# Reshaping a minibinder against YigI

Arginine is the signature residue of this site on YigI, a medium/long-chain acyl-CoA thioesterase from Pseudomonadota. It recurs across the strands and neighbouring loops, among acidic and small nonpolar side chains.

Target sequence: MSKPASLPLAFEPEFIAGLRQIFEEKIPFNHLLGLKITRLEPAAVAARIDMRPDLVGHFAYNRLHGGVISAGLDAMGGLAVMAAIGAKHMDEAPMDRLHRFAKLGTIDLRIDYLRPGIGSHFELRAEVLRLGSRVATTRMEFLGPQGELMSAGAAAYIVS

Starting 68-residue minibinder: SRYEARFAGNPRALAMYRDMVARDRAEVERYLAQQPDLSPDDREELFDALMDVAEDRARQVTEFYASQ

The predicted pose of the binder on its target:
């Protein structure tokens, strides 16, 4: 059996729809933040948040609360891990893969706030650095409307 | 360290990177010292995971300030 060049791994529609519904709707805090998935691939995930008055975190300036940034990036790290676990178990039905996420929990979250969170909308990105048997690690970026790096994150998650 | 080569030729950036990693390593070591019930394998995996986080954070922050 010859080994072809690697092809991009893609999820089937049922898995994508299920993960989107869990992430955007069934996790109430993600719904509150207004997180909407814009990219859902095994190696990388992205989402968008639109600016709203409820997200302002300063009494004098129209900028995001630092807590919105940290919560958004934590959610994105979790999503990247969910996507990586889903990709690892492509031989299973979508619903069985989705059930694997029950054990996922944040161990450590480090955020560096590099620029003020000012803009009409923001892009959040995440990818897995390592998927171990018990622990996964991720990196995350919080980007402004022109792709400028506003905050950076790195995290660890229990996965079993 | 995992990312030191990126800062070869920039002594200020290399010093910043090393300082950030060293501080985080000390925190990780203190945290693990307070976890007496971890198996040796679990302790090693958790140490490696937390140091992955520390080194990636240090790399990204250092690269940001070096580009300013």
């Amino acid at each position: 059996m010859s080994k072809p060049a690697s092809l991009p791994l893609a999820f089937e529609p049922e898995f994508i729809a299920g993960l989107r519904q869990i992430f955007e709707e069934k996790i109430p805090f993600n719904h509150l933040l207004g997180l909407k998935i814009t990219r859902l691939e095994p190696a990388a995930v992205a989402a968008r948040i639109d600016m709203r008055p409820d997200l302002v975190g300063h009494f004098a300036y129209n900028r995001l609360h630092g807590g919105v940034i940290s919560a958004g990036l934590d959610a994105m790290g979790g999503l990247a891990v969910m996507a990586a676990i889903g990709a690892k178990h492509m031989d299973e039905a979508p619903m069985d893969r989705l059930h694997r996420f029950a054990k996922l929990g944040t161990i450590d979250l480090r955020i560096d706030y590099l620029r003020p969170g000012i803009g009409s909308h923001f892009e959040l990105r995440a990818e897995v650095l390592r998927l171990g048997s018990r622990v996964a690690t991720t990196r995350m970026e919080f980007l402004g409307p022109q792709g400028e790096l506003m905050s950076a994150g790195a995290a660890a998650y229990i996965v079993s | 360290s995992r990312y030191e080569a990126r800062f070869a030729g920039n002594p200020r950036a290399l010093a910043m990177y090393r300082d950030m990693v060293a501080r985080d390593r000390a925190e990780v070591e203190r945290y693990l010292a307070q976890q007496p019930d971890l198996s040796p394998d679990d302790r090693e995996e958790l140490f490696d995971a937390l140091m992955d986080v520390a080194e990636d954070r240090a790399r990204q922050v250092t690269e940001f300030y070096a580009s300013q």

All structures and binding effects here are inferred by computation, not observed in experiments. Each variant changes the binder and is compared with the parent, the best design so far.

## V53F

What does V53F do in the middle of helix 2? Predicted affinity falls sharply. The valine packs against the target's T137, A154, A155 and A156, whereas the variant finds no reliable docked position. The ring is probably too bulky for this close fit.

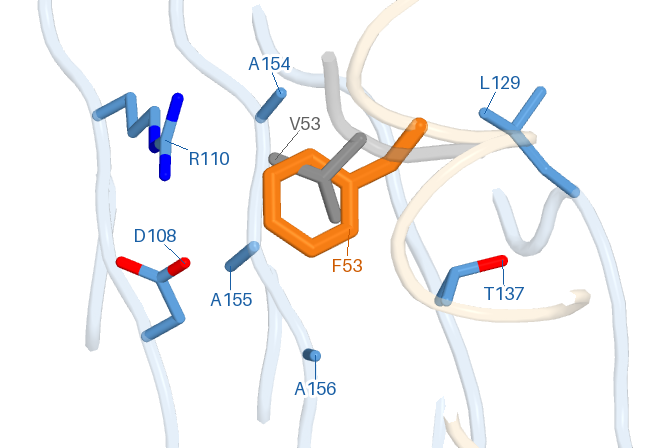
V53F near target T137 and A154 to A156, with the old side chain gray, the new one orange and target residues blue. Only one of the repeated predictions is pictured each time, with dashes for its possible hydrogen bonds; a bond that most other predictions lack is treated as absent in the text.

## E27P and E45Q

How does E27P in helix 1 fare with E45Q in helix 2? The variant ranks lower. Proline gives up a salt bridge to target R110 and may strain the helix. Glutamine loses the glutamate's hydrogen bonds to target S133, R134 and V135. Either change could be responsible.

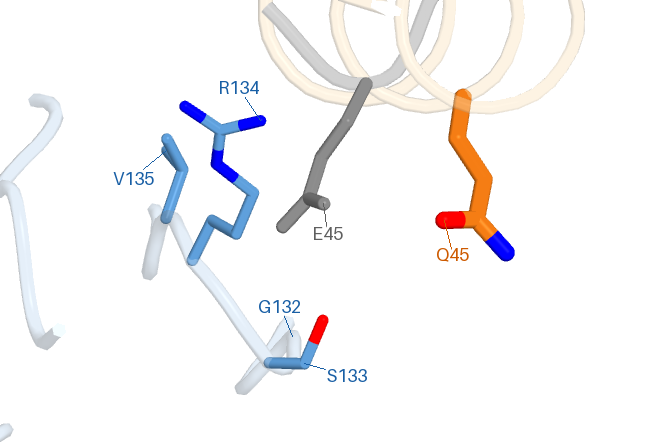
E45Q beside target S133, R134 and V135.

## R57Y and R59D

What follows from R57Y and R59D in helix 2? The pair is predicted to diminish binding severely, and no dependable complex emerges. In the parent, R57 forms a salt bridge with target D112, while R59 sits near the like-charged target R139. Losing the bridge may matter, but the effects cannot be separated.

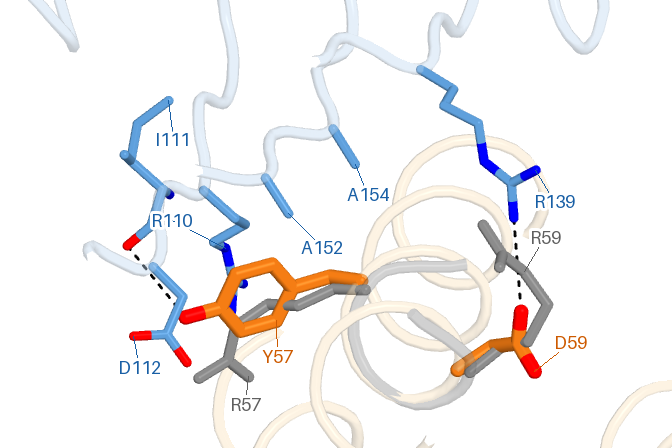
R57Y and R59D with target R110, D112 and R139.

## D56E and Q60R

What about D56E and Q60R, a helical turn apart? Computed binding goes up substantially, and this variant becomes the parent. Glutamate keeps the salt bridge to target R139 and the packing on L129, and also reaches A154. Arginine turns a hydrogen bond with target E141 into a salt bridge and adds packing on L149. Longer reach and complementary charge plausibly help, though the credit belongs to the pair.

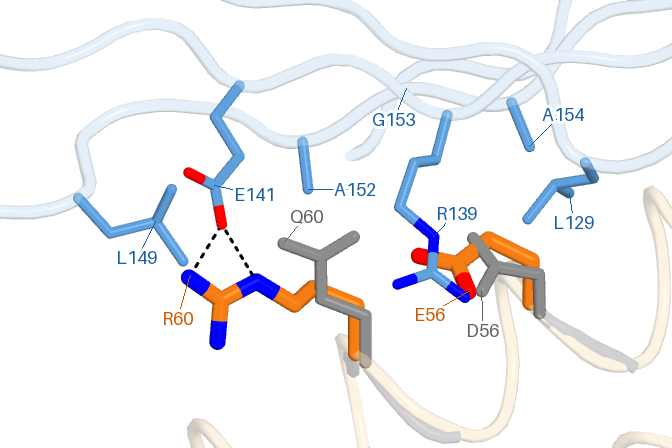
D56E and Q60R among target L129, R139, E141, L149 and A154.

## F64L

What is the effect of F64L, late in helix 2? It is predicted to be strongly deleterious. Phenylalanine lies against the target's loop residues L114 and R115, but leucine retains only L114. A broad, flat ring seems better able to span them.

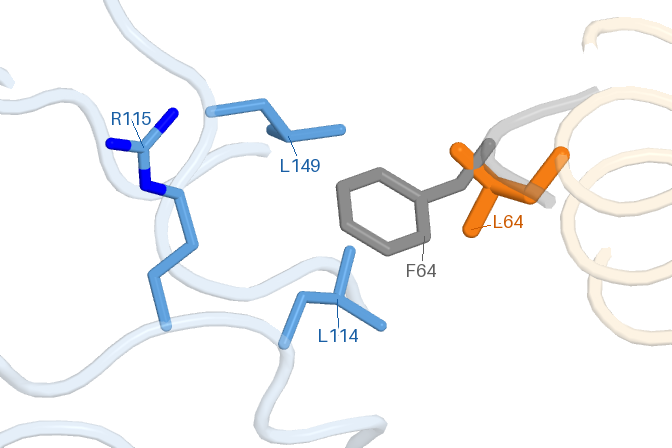
F64L beside target L114, R115 and L149.

## R2L and R57D

Where do R2L, in the opening loop, and R57D leave the design? It ranks far lower. R2L removes a positive charge near target R130, while R57D replaces the salt bridge to target D112 with acid facing acid. That repulsion is the likelier cause, although it is not tested alone.

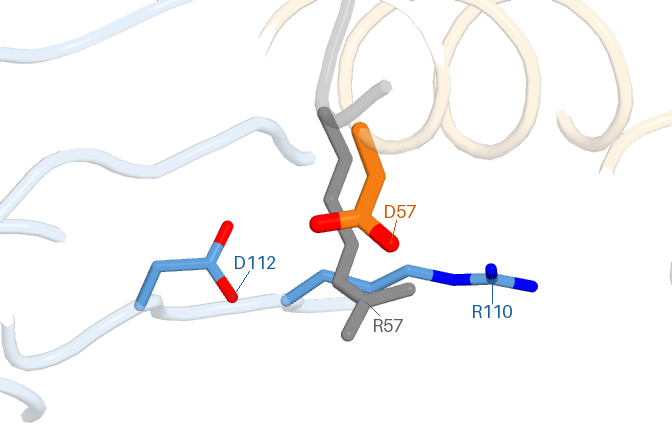
R57D next to target R110 and D112.

## D52I

How does D52I in helix 2 compare? Predicted affinity rises, making this the new parent. Aspartate forms a salt bridge with target R130 and a hydrogen bond with T137, whereas isoleucine packs on both and on L129. Arginine has a hydrocarbon stem, and covering this patch apparently outweighs pairing with its charge.

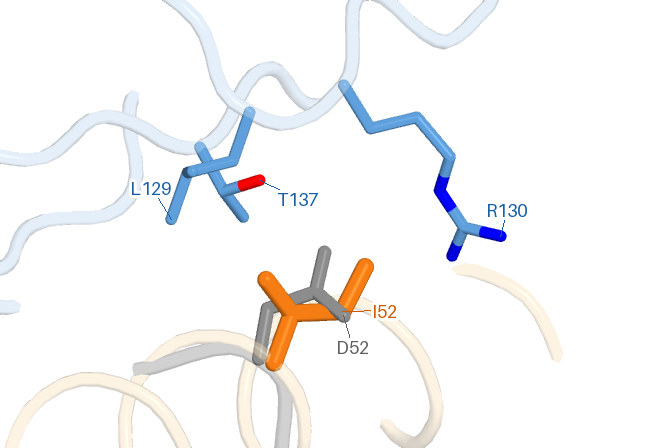
D52I against target L129, R130 and T137.

## R60N

What happens with R60N? Computed binding goes down. The short, neutral asparagine still touches target A152 but loses the salt bridge to E141 and the packing on L149. This suggests that arginine's length, charge or both contribute.

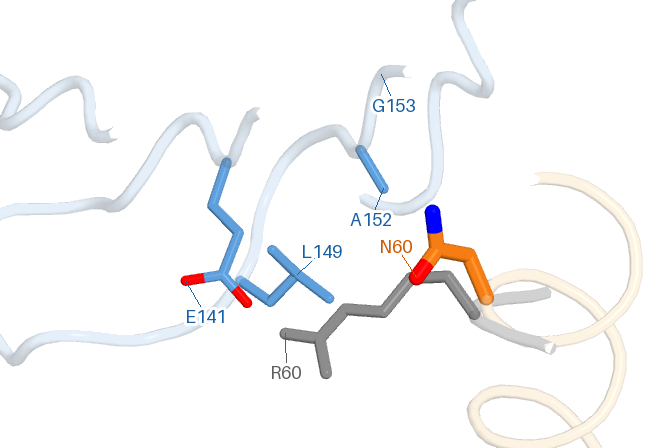
R60N near target E141, L149 and A152.

## D42N and E45Q

What comes of D42N and E45Q, early in helix 2? The pair is predicted to be neutral, so the parent stays. Asparagine holds target R134 by a hydrogen bond instead of a salt bridge, and glutamine only grazes S133 and R134. Both charges seem dispensable, which points tentatively to E27P as the earlier pair's problem, though the parent has since changed.

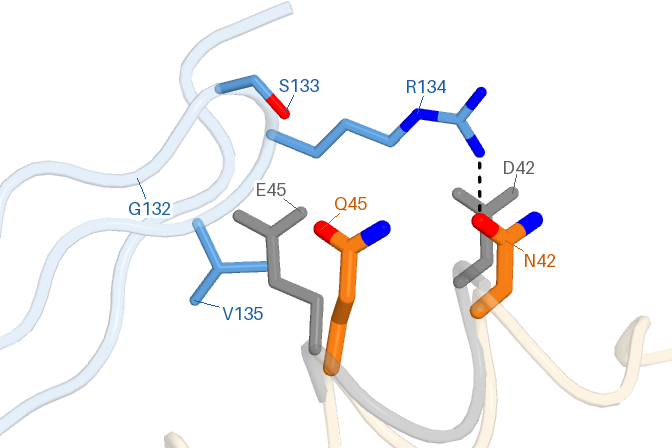
D42N and E45Q beside target S133, R134 and V135.

## E56R and F64S

How do E56R and F64S fare together? Predicted affinity falls steeply, with no trustworthy binding arrangement. E56R puts a positive charge where glutamate pairs with target R139, and F64S removes the ring from L114 and R115. Either could be damaging.

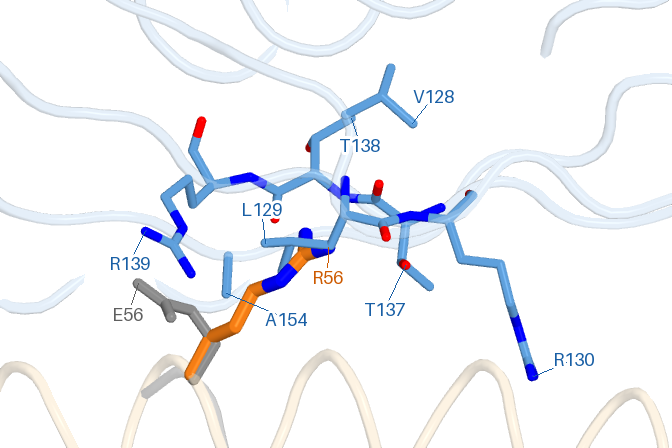
E56R near target L129, R139 and A154, with the variant superimposed on the parent's pose.

## E45L

What does E45L do? It is predicted to boost binding and is carried forward. Leucine gives up glutamate's hydrogen bonds but keeps the packing on target R134 and V135, and binder F64 now also touches target L149. A nonpolar side chain may suit this spot because it packs without the cost of stripping water from a polar group.

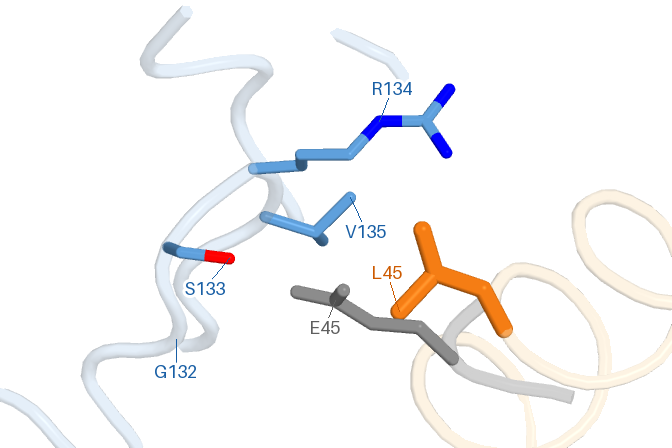
E45L against target S133, R134 and V135.

## E56P

How does E56P compare? The variant ranks much lower and has no convincing docked structure. Proline cannot reproduce the salt bridge to target R139, and lacking a backbone NH, it probably disrupts helix 2 as well.

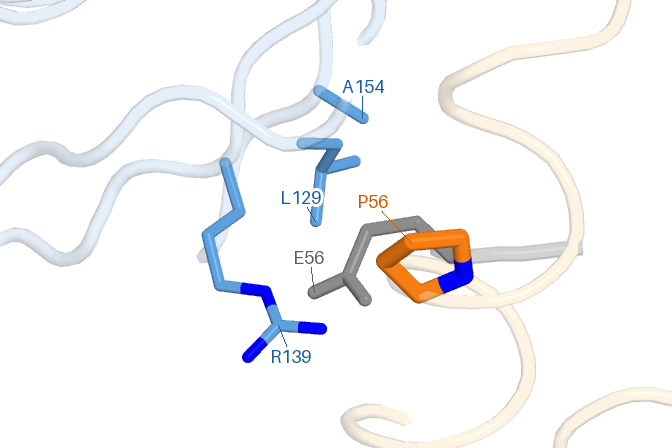
E56P near target L129, R139 and A154, with the variant overlaid on the parent's pose.

## F64L in the current parent

What does F64L do in this background? Computed binding again goes down sharply. Leucine keeps target L114 but loses R115 and L149, and nearby binder residues V61 and Y65 lose their packing too. Hydrophobicity alone appears insufficient here.

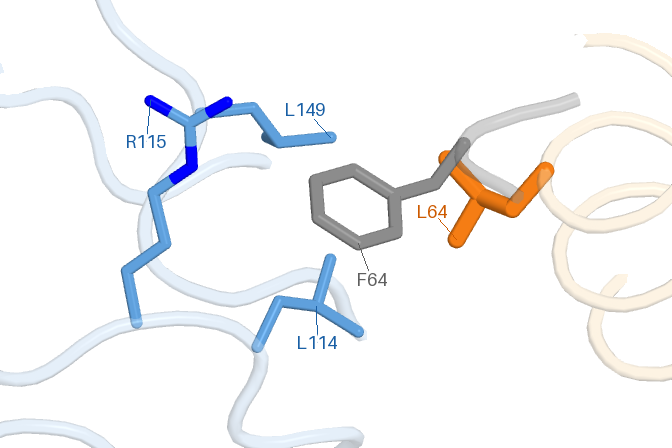
F64L with target L114, R115 and L149.

## A49S and F64I

What about A49S with F64I, both in helix 2? The combination is predicted to be highly deleterious. Serine, like alanine, only brushes target R130, V135 and T137. Isoleucine touches L114 but misses R115 and L149. The resemblance to F64L suggests that the lost ring is the cause, though A49S may contribute.

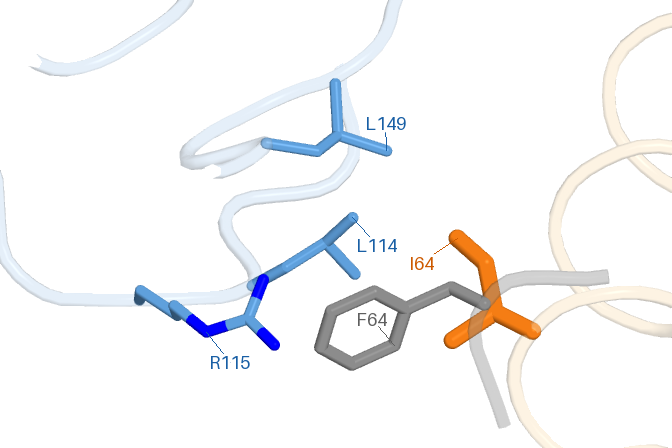
F64I facing target L114, R115 and L149.

## E56D

What follows from E56D, a return to the starting residue? Predicted affinity falls a long way. Aspartate keeps the salt bridge to target R139 and the packing on L129, but no longer reaches A154. With charge unchanged, this variant isolates the value of glutamate's extra methylene, which probably improves the fit.

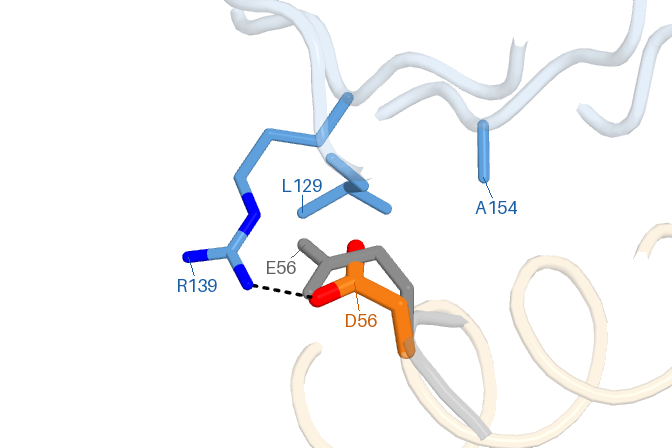
E56D among target L129, R139 and A154.

## D42E

How does the longer acid in D42E fare? The variant ranks about level with the parent and is not kept. Either acid forms a salt bridge with target R134, so length seems to matter little beside this loop.

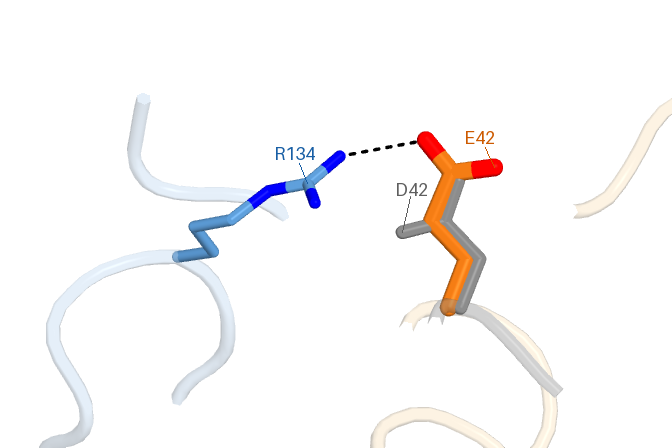
D42E beside target R134.

## S1D

What does S1D do at the N-terminus? Computed binding is essentially unchanged, and the parent stands. Neither serine nor aspartate makes lasting contact with the target.

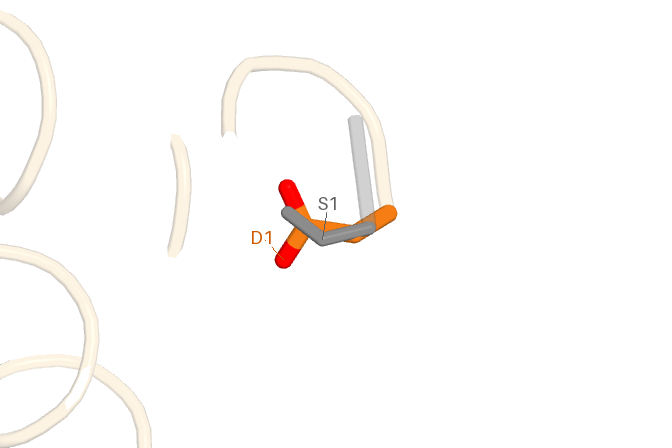
S1D, with no target residue close enough to be drawn.

## The resulting design

The best design carries E45L, D52I, D56E and Q60R. It ranks far higher than the start, and its interface is modelled with confidence.

Final sequence: SRYEARFAGNPRALAMYRDMVARDRAEVERYLAQQPDLSPDDRELLFDALMIVAEERARRVTEFYASQ

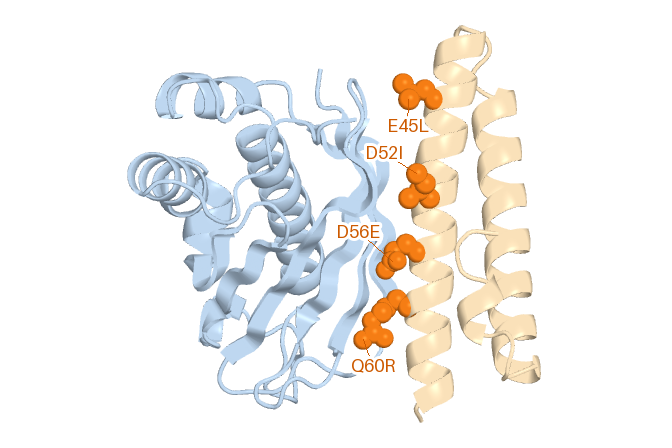
The final complex, with the target pale blue, the binder pale orange and side chains that differ from the start as orange spheres.

## What YigI wants from a binder

The predictions favor an interface carried by helix 2, with closely fitted nonpolar side chains. These are leucine at binder position 45 against target R134 and V135, isoleucine at 52 against L129, R130 and T137, compact valine at 53 over A154 to A156, and phenylalanine at 64 across L114, R115 and L149.

They also favor long, complementary charges: glutamate at 56 for target R139, arginine at 60 for E141 and, on evidence from paired changes only, arginine at 57 for D112. Positions 1 and 42 appear tolerant of the changes tried.

The predictions argue against a bulky ring at 53, losing the ring at 64, shorter side chains at 56 or 60, proline in the binding helix, and like charges facing D112 or R139 from positions 57 or 56. Not every target arginine needs an acidic partner: beside R130 and R134, nonpolar packing at 52 and 45 is predicted to serve better.